A lone tyrosine stood out in the binding site, on a helix just after two acidic residues. It belonged to the target, a bacterial addiction module antidote protein of the HigA family.

Target sequence: MDKQTERFEGGQIESVSQMSAQPKNGLRAIHPGEVLREDYLAPLNMSVNALASALRTALSKVEAVVLEQREVDAELALRLARFFGGDAESWLNLQQAYDLKVALRAHGSRIEAEVTPRADHP

Starting binder, 89 residues: PRRVRVQALVNSKGKKLSEEERRAIKEAIKEELRKAGYEVEDDDIELLPFNPPEPLEGVEVLIVGDNRIWFRYVPEEGKPKRYRLERLQ

The two are predicted to dock like this:
């Protein structure tokens, strides 16, 4: 069984098998910083310093996002959309998906055990 | 064959994908992954709306993970809202 880092070998996609009660636990959370780093900066041969300068944003903030240590907030999403094109909602959707996946992995079983769904029969 | 779970960033042009569009895109992704020897079902695919920037012109679906696979999708003739993926790399 491959770990998440070892799930990709030579262009292959691998997964971690899980019980049916946890079908999403095998998907790794993809931080927006990974997308920014791997799909924007790397193909453009652009440094984090150059991006921070272009965004008029503190280098430490942009570095933290690229290192996946800080979220993309609404202001950064707007600056990214202005500079690269697209829209801010795309960056925020990525952040939302990451946050939910992390929270589900950390708290999902406990929440399911502690919170009873509201009954909804009319 | 190895079971895989993937996240696909899908160019939604700033709109939510319809249920029909979501089904068509997942079918296309499953077809391409199964050709590559992977086992994949609908629940293994998470679609995330994304409006790619100019430097990635032509990318309509980016499968994000350890191997980045970029696709352009093409509407199928005679089947409105049906999609075929054309791999870009």
């Amino acid at each position: 069984m491959d770990k998440q880092t070892e799930r990709f070998e030579g262009g292959q996609i691998e997964s971690v098998s899980q019980m049916s009660a946890q079908p999403k636990n095998g998907l790794r959370a993809i931080h927006p910083g990974e997308v920014l780093r791997e799909d924007y900066l790397a193909p453009l041969n652009m440094s984090v310093n150059a991006l921070a300068s272009a965004l008029r944003t503190a280098l430490s903030k942009v570095e933290a996002v690229v290192l996946e240590q800080r979220e993309v907030d609404a202001e950064l999403a707007l600056r990214l959309a202005r500079f690269f094109g697209g829209d801010a909602e795309s960056w925020l959707n990525l952040q939302q998906a990451y946050d939910l996946k992390v929270a589900l992995r950390a708290h999902g079983s406990r929440i399911e055990a502690e919170v009873t769904p509201r009954a909804d029969h009319p | 064959p190895r079971r895989v779970r993937v996240q696909a960033l899908v160019n939604s042009k700033g709109k939510k994908l319809s249920e029909e569009e979501r089904r068509a895109i997942k079918e296309a992704i499953k077809e391409e992954l199964r050709k590559a020897g992977y086992e994949v079902e609908d629940d293994d695919i998470e679609l995330l709306p994304f409006n790619p920037p100019e430097p990635l012109e032509g990318v309509e679906v980016l499968i994000v993970g350890d191997n980045r696979i970029w696709f352009r999708y093409v509407p199928e003739e005679g089947k409105p809202k049906r999609y075929r993926l054309e791999r870009l790399q």

Every structure and binding effect described here was computed, not measured. The starting minibinder laid its strands and loops across a surface that included this tyrosine, target Y40. Each mutant was made from the parent sequence, meaning the best binder up to that point.

## Mutant 1: R3M and R68L

Binder loop residue R3 had no stable contact, while R68, on strand 4, formed salt bridges with target E34 and D39. Judged against the parent sequence, the mutant's predicted hold was looser. It could not be placed reliably on the target. Leucine cannot pair with acidic side chains, which may explain the loss.

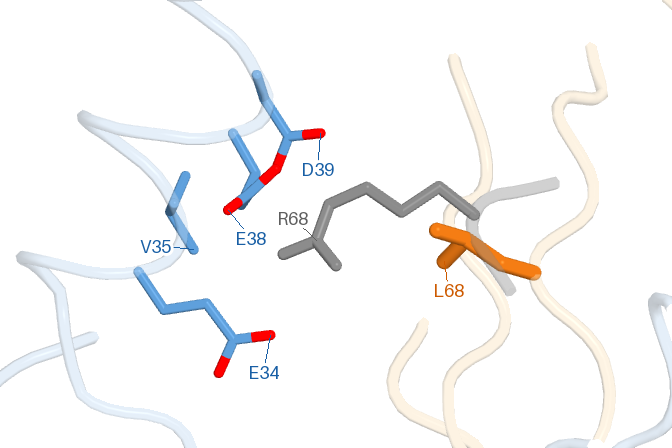
R68L overlaid on the parent's pose near target E34, E38 and D39, with the old side chain gray, the new one orange and target residues blue. Only one of the repeated predictions is pictured each time, with dashes for its possible hydrogen bonds; the discussion ignores those that don't recur across predictions.

## Mutant 2: D66S and R68N

Consider next replacing both R68 and the binder's loop residue D66, which paired with target R28. Together they hurt predicted binding. No trustworthy arrangement emerged, perhaps because the two neutral side chains gave up complementary charges.

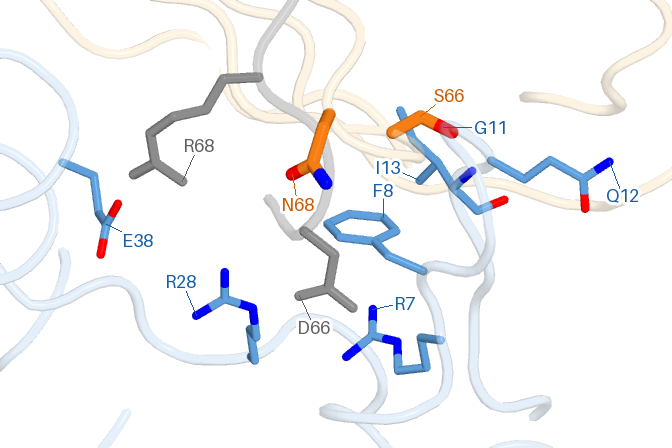
R68N and D66S overlaid on the parent's pose, with target residues including Q12, R28 and E38.

## Mutant 3: D43E and L62G

Binder D43 lay in a loop without a regular partner, and L62, on strand 3, rested against target D39. With these replacements, the binder was predicted to bind less tightly. Its position was uncertain. Glycine removes packing surface and suits strands poorly, so L62G was the likelier cause.

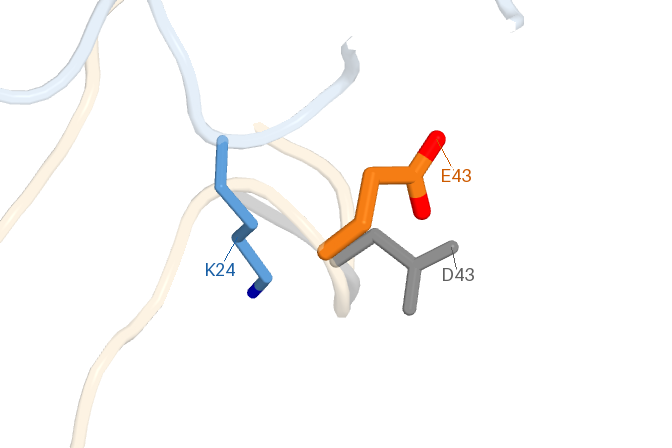
D43E overlaid on the parent's pose, with target K24.

## Mutant 4: Q7P and I63T

On binder strand 1, Q7 touched target I30; I63, on strand 3, made no lasting contact. The pair amounted to a downgrade in modelled binding. No dependable complex was found. Proline may have disrupted the strand's hydrogen bonding, or threonine may have weakened hydrophobic packing.

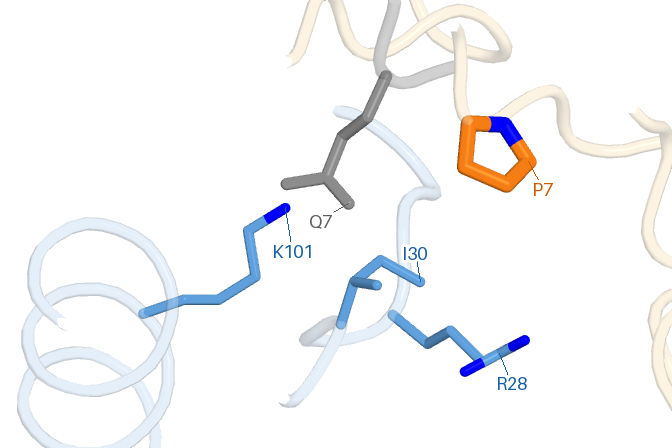
Q7P with target R28, I30 and K101.

## Mutant 5: P55E and E57G

Both replacements fell in one binder loop, where P55 met target L44 and E57 had no consistent partner. Compared with the parent sequence, the predicted hold was far firmer, and this mutant became the new parent.

E55 still touched target L44, and G57 stayed free. The binder shifted: its Q7 gained a hydrogen bond to the backbone of target R28, its L9 moved from target L94 to D39, and its Y38 reached target V16, though other contacts were lost. A more flexible loop may have allowed a better fit, but neither replacement could be credited alone.

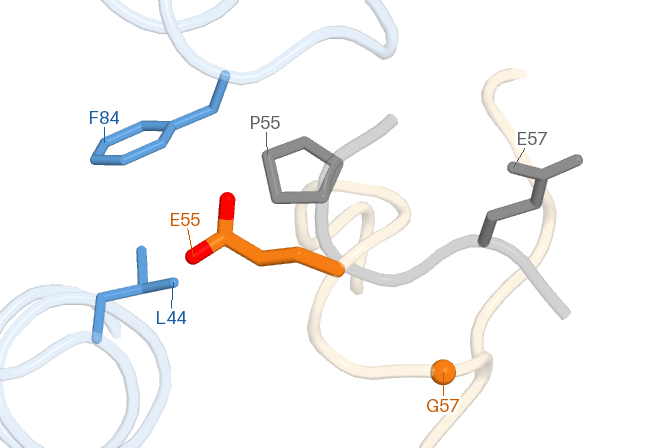
P55E and E57G with target L44 and F84.

## Mutant 6: E46P and N67D

Take binder E46, on strand 2, which lay against target L27 and formed a salt bridge with K101, and binder N67, on strand 4, which grazed target S15 and M19. Replacing them hurt predicted binding badly. In a shifted complex, P46 lost both contacts, while D67 hydrogen-bonded to target S15. That bond probably could not offset a missing charge pair and a proline in a strand.

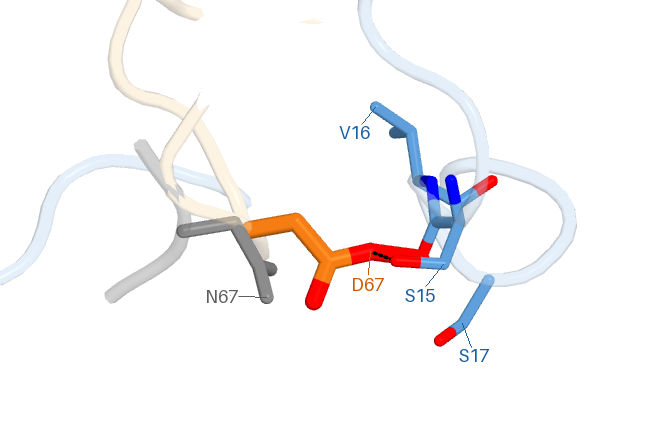
N67D with target S15, V16 and S17, the parent binder overlaid on the new pose.

## Mutant 7: R68Y and R87Q

Binder R68 still bridged target E34 and D39, and binder R87, on strand 5, brushed target R7 and Q12. With both replaced, the binder was expected to bind far less tightly. It had no reliable placement. This third loss involving position 68 suggested that aromatic bulk could not substitute for charge either.

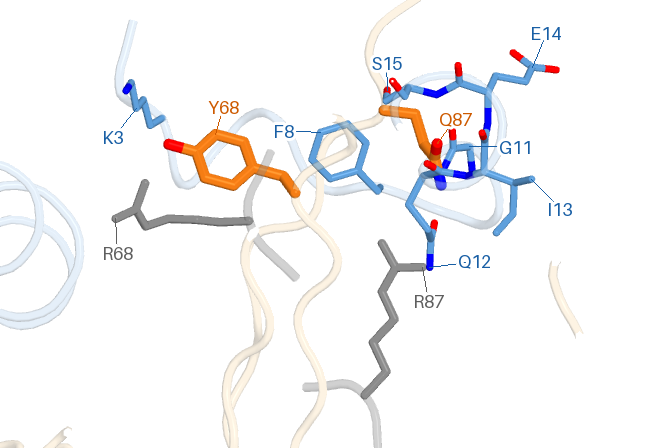
R68Y and R87Q overlaid on the parent's pose, with target residues including F8, Q12 and E14.

## Mutant 8: Y38F and L48I

The binder's loop residue Y38 touched target V16 and hydrogen-bonded to the backbone of S17; its L48, on strand 2, met target L94. This pair was a predicted downgrade. The binder moved, leaving F38 only skimming target S20, and I48 skimming target I30 and L94. Either the missing hydroxyl or isoleucine's different branching could have been responsible.

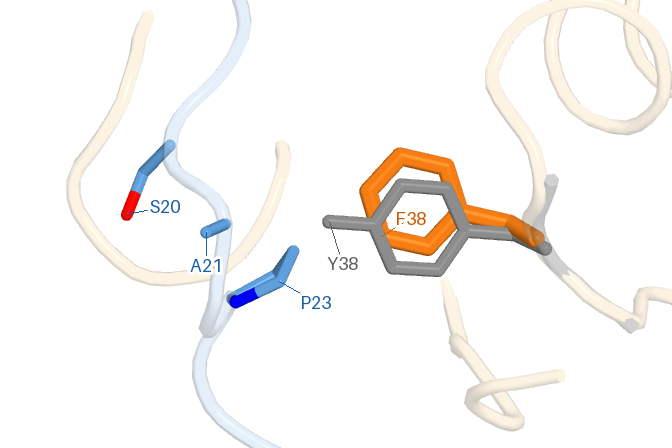
Y38F with target S20, A21 and P23, the parent binder overlaid on the new pose.

## Mutant 9: L48I and I69E

Binder L48 rested on target L94, and binder I69, on strand 4, on target Q12. Against the parent sequence, the mutant's computed hold was far looser. I48 contacted target N93 and L94, while E69 only brushed target S15. As the binder shifted, its Q7 lost the hydrogen bond to target R28. Keeping contact at position 48 apparently did not ensure a good fit elsewhere, and the new charge may have added to the cost.

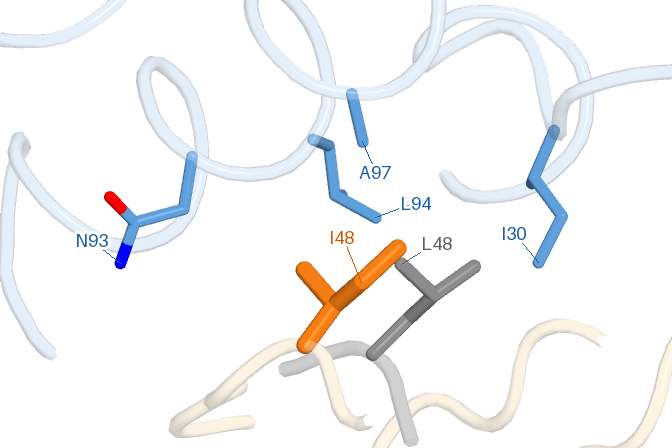
L48I with target I30, N93, L94 and A97.

## Mutant 10: L9V and L48F

Now consider binder L9, on strand 1 against target V35 and D39, along with binder L48 against target L94. Shrinking one and enlarging the other greatly hurt predicted binding. V9 kept only target V35, whereas F48 reached target L94 and A97. The complex rearranged, and binder P49 stopped packing against target S90 and L94. The original leucines may simply have matched the available space better.

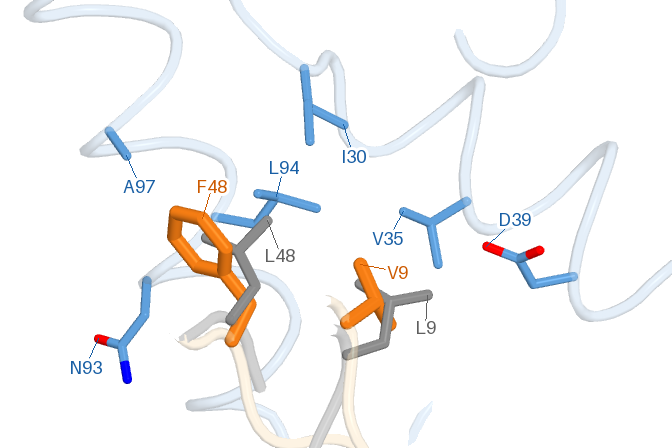
L48F and L9V with target residues including V35, D39, L94 and A97.

## Mutant 11: G58P and E60V

Neither binder G58, in a loop, nor E60, on strand 3, regularly met the target. With these replacements, the binder was predicted to bind more tightly, and both entered the parent sequence. The new residues also lacked steady partners, so contacts did not explain the gain. Proline might have stiffened the loop, and valine generally favors strands.

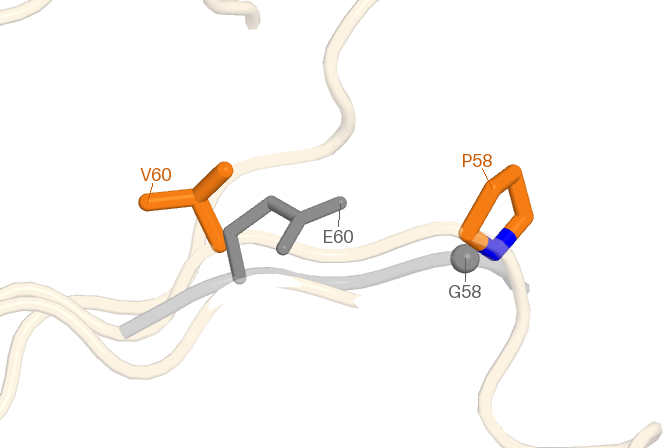
G58P and E60V, with no target residue near enough to draw.

## Mutant 12: Y38W and L56I

In the new parent, binder Y38 no longer held a stable contact, while loop residue L56 lay against target P43 and L44. The pair was roughly neutral for predicted binding and was not kept. W38 reached target V16, and I56 preserved both of leucine's contacts. That patch seemed to accept either hydrophobic shape.

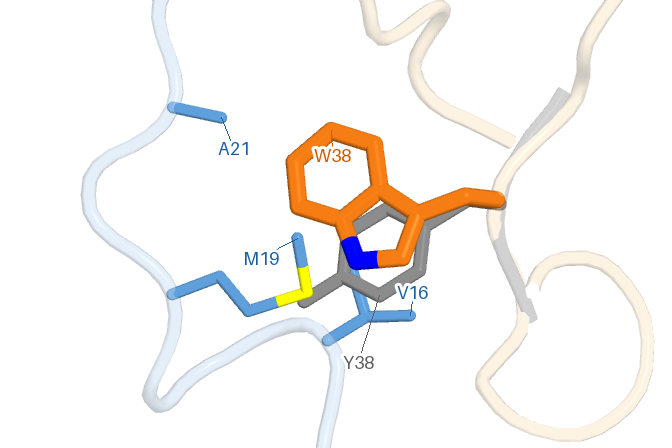
Y38W with target V16, M19 and A21, the parent binder overlaid on the new pose.

## Mutant 13: L33H and F50E

Binder L33, in helix 1, had no regular target partner; F50, on strand 2, pressed against target D39 and Y40. Relative to the parent sequence, the modelled hold was far looser. H33 met target V16, but E50 only grazed target S90, and binder N51 and P53 lost contacts too. Putting a carboxylate in place of a ring beside acidic target D39 was probably costly, although histidine could also have disturbed the binder's fold.

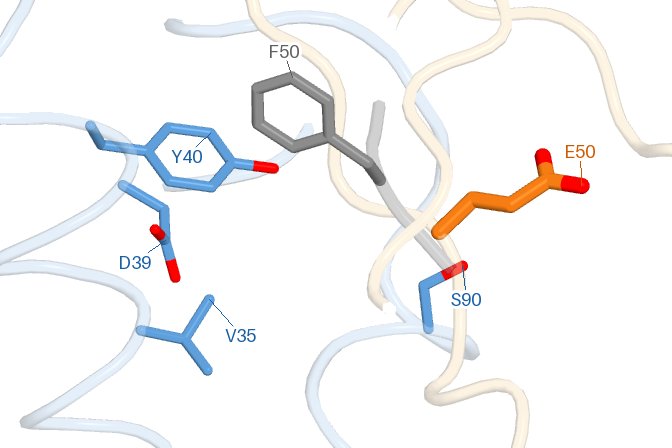
F50E with target V35, D39, Y40 and S90.

## Mutant 14: Q7L and Q89R

Turn to binder Q7, which touched target L27 and I30 and hydrogen-bonded to the backbone of R28, and to the binder's unengaged terminal Q89. Their replacement hurt predicted binding. In a shifted complex, L7 kept the packing without the hydrogen bond, and R89 brushed target P43. Glutamine's amide therefore seemed to supply something that leucine could not.

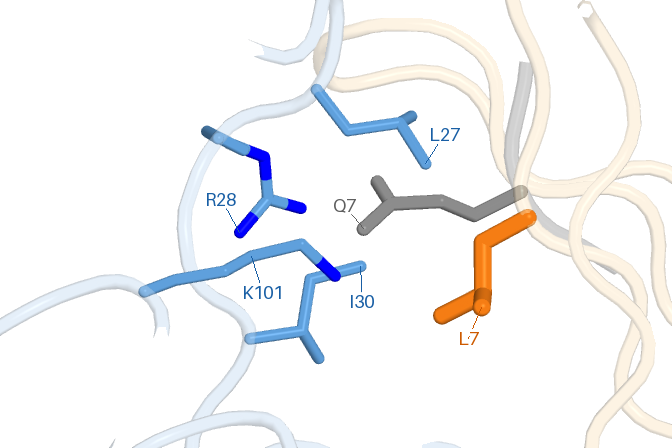
Q7L with target L27, R28, I30 and K101.

## Mutant 15: N67E and Q89Y

Neither binder N67 nor Q89 had a lasting contact in this parent. With both replaced, the binder was predicted to bind about as tightly, and the parent sequence stayed. The binder moved, E67 formed a salt bridge with target R7, and Y89 touched target M1. These contacts near the target's N terminus may have been too exposed or mobile to add much.

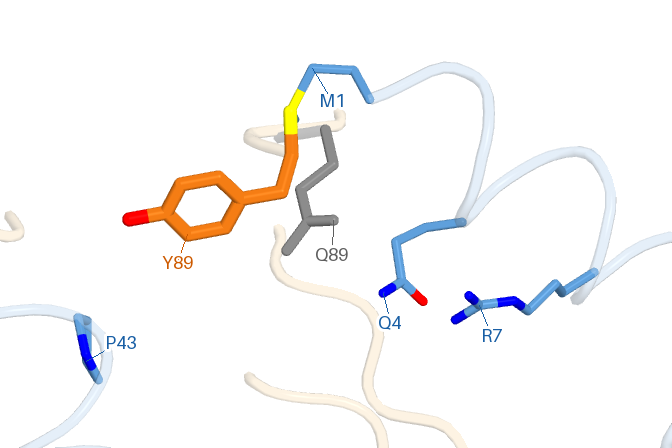
Q89Y with target M1, Q4, R7 and P43.

## Mutant 16: Y38A and N51D

Binder Y38 lacked a steady partner. The binder's loop residue N51 touched target G86 and hydrogen-bonded to S90, with a backbone hydrogen bond to target Y40. The pair counted as neutral for computed binding and was not carried forward. D51 retained those contacts and added a hydrogen bond to the backbone of target D87, while A38 remained free. Either small polar residue seemed to suit position 51, and the ring at 38 looked dispensable in this parent.

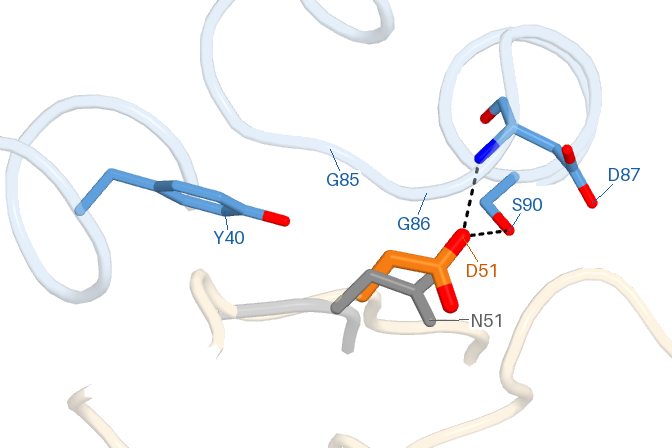
N51D with target Y40, G85, G86, D87 and S90.

## Mutant 17: E32R and F50Y

Binder E32, in helix 1, made no stable contact, whereas F50 sat against target D39 and Y40. Judged against the parent sequence, the predicted hold was looser. R32 found no partner, and Y50 kept the ring's contacts and added target V35. However, the binder shifted, separating its L9 from target D39 and its L48 from target L94. Accommodating the hydroxyl may have displaced the neighboring packing.

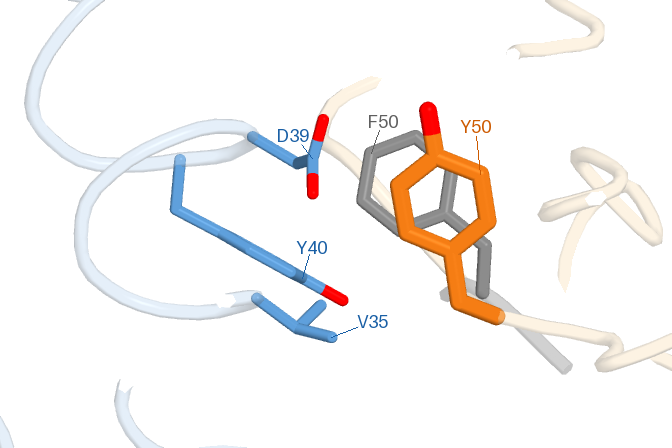
F50Y with target V35, D39 and Y40.

## Mutant 18: R3V and E32R

Consider E32R again, this time with R3V; neither original binder residue steadily touched the target. The pair left predicted binding about the same and was not kept. The binder shifted, but neither new residue gained a contact. This tolerance pointed to F50Y as the likelier problem in mutant 17 and, less directly, to R68L in mutant 1.

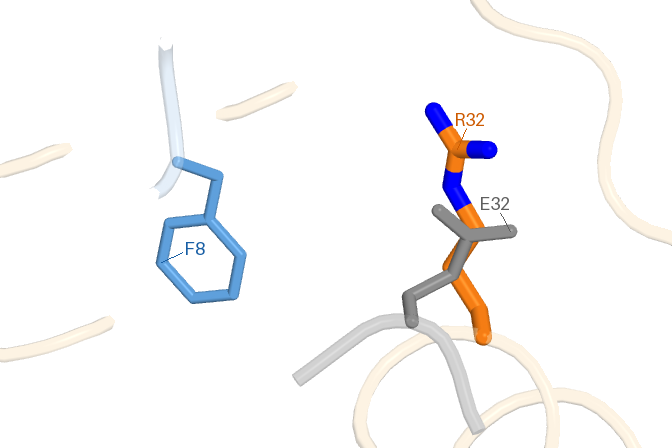
E32R with target F8.

## What the target wanted

The best design was mutant 11, which carried P55E, E57G, G58P and E60V and was predicted to bind far better than the start.

Final sequence: PRRVRVQALVNSKGKKLSEEERRAIKEAIKEELRKAGYEVEDDDIELLPFNPPEELGPVVVLIVGDNRIWFRYVPEEGKPKRYRLERLQ

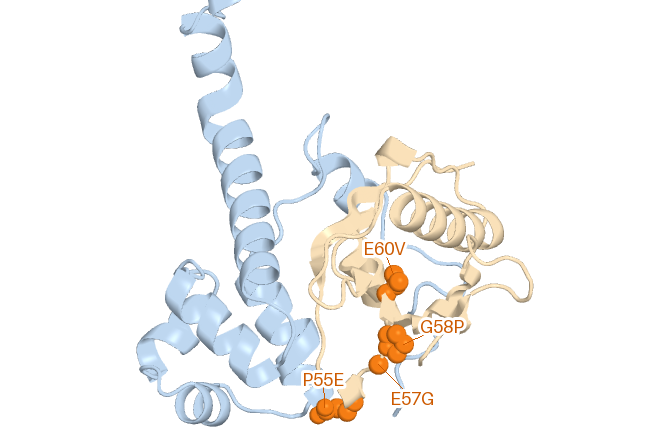
The final complex, with the target pale blue, the binder pale orange and side chains that differ from the start as orange spheres.

Because replacements came in pairs, preferences at single positions remained inferences. The predictions favored arginine at binder position 68, facing acidic target E34 and D39, and phenylalanine at 50, against target D39 and Y40. They also favored glutamine at binder position 7 to hydrogen-bond with the backbone of target R28, glutamate at 46 to pair with target K101, and leucines at 9 and 48 to fit against target V35 and L94, respectively. Binder position 51 accepted asparagine or aspartate near target S90, and 56 accepted leucine or isoleucine on target P43 and L44.

The predictions disfavored removing the charge at binder position 68, adding a hydroxyl or negative charge at 50, reshaping the leucines at 9 and 48, and putting proline or glycine in place of contacting strand residues. Extra peripheral contacts brought no clear benefit. The favored binder kept its central side chains and changed only the stretch from 55 to 60, where a loop led into strand 3.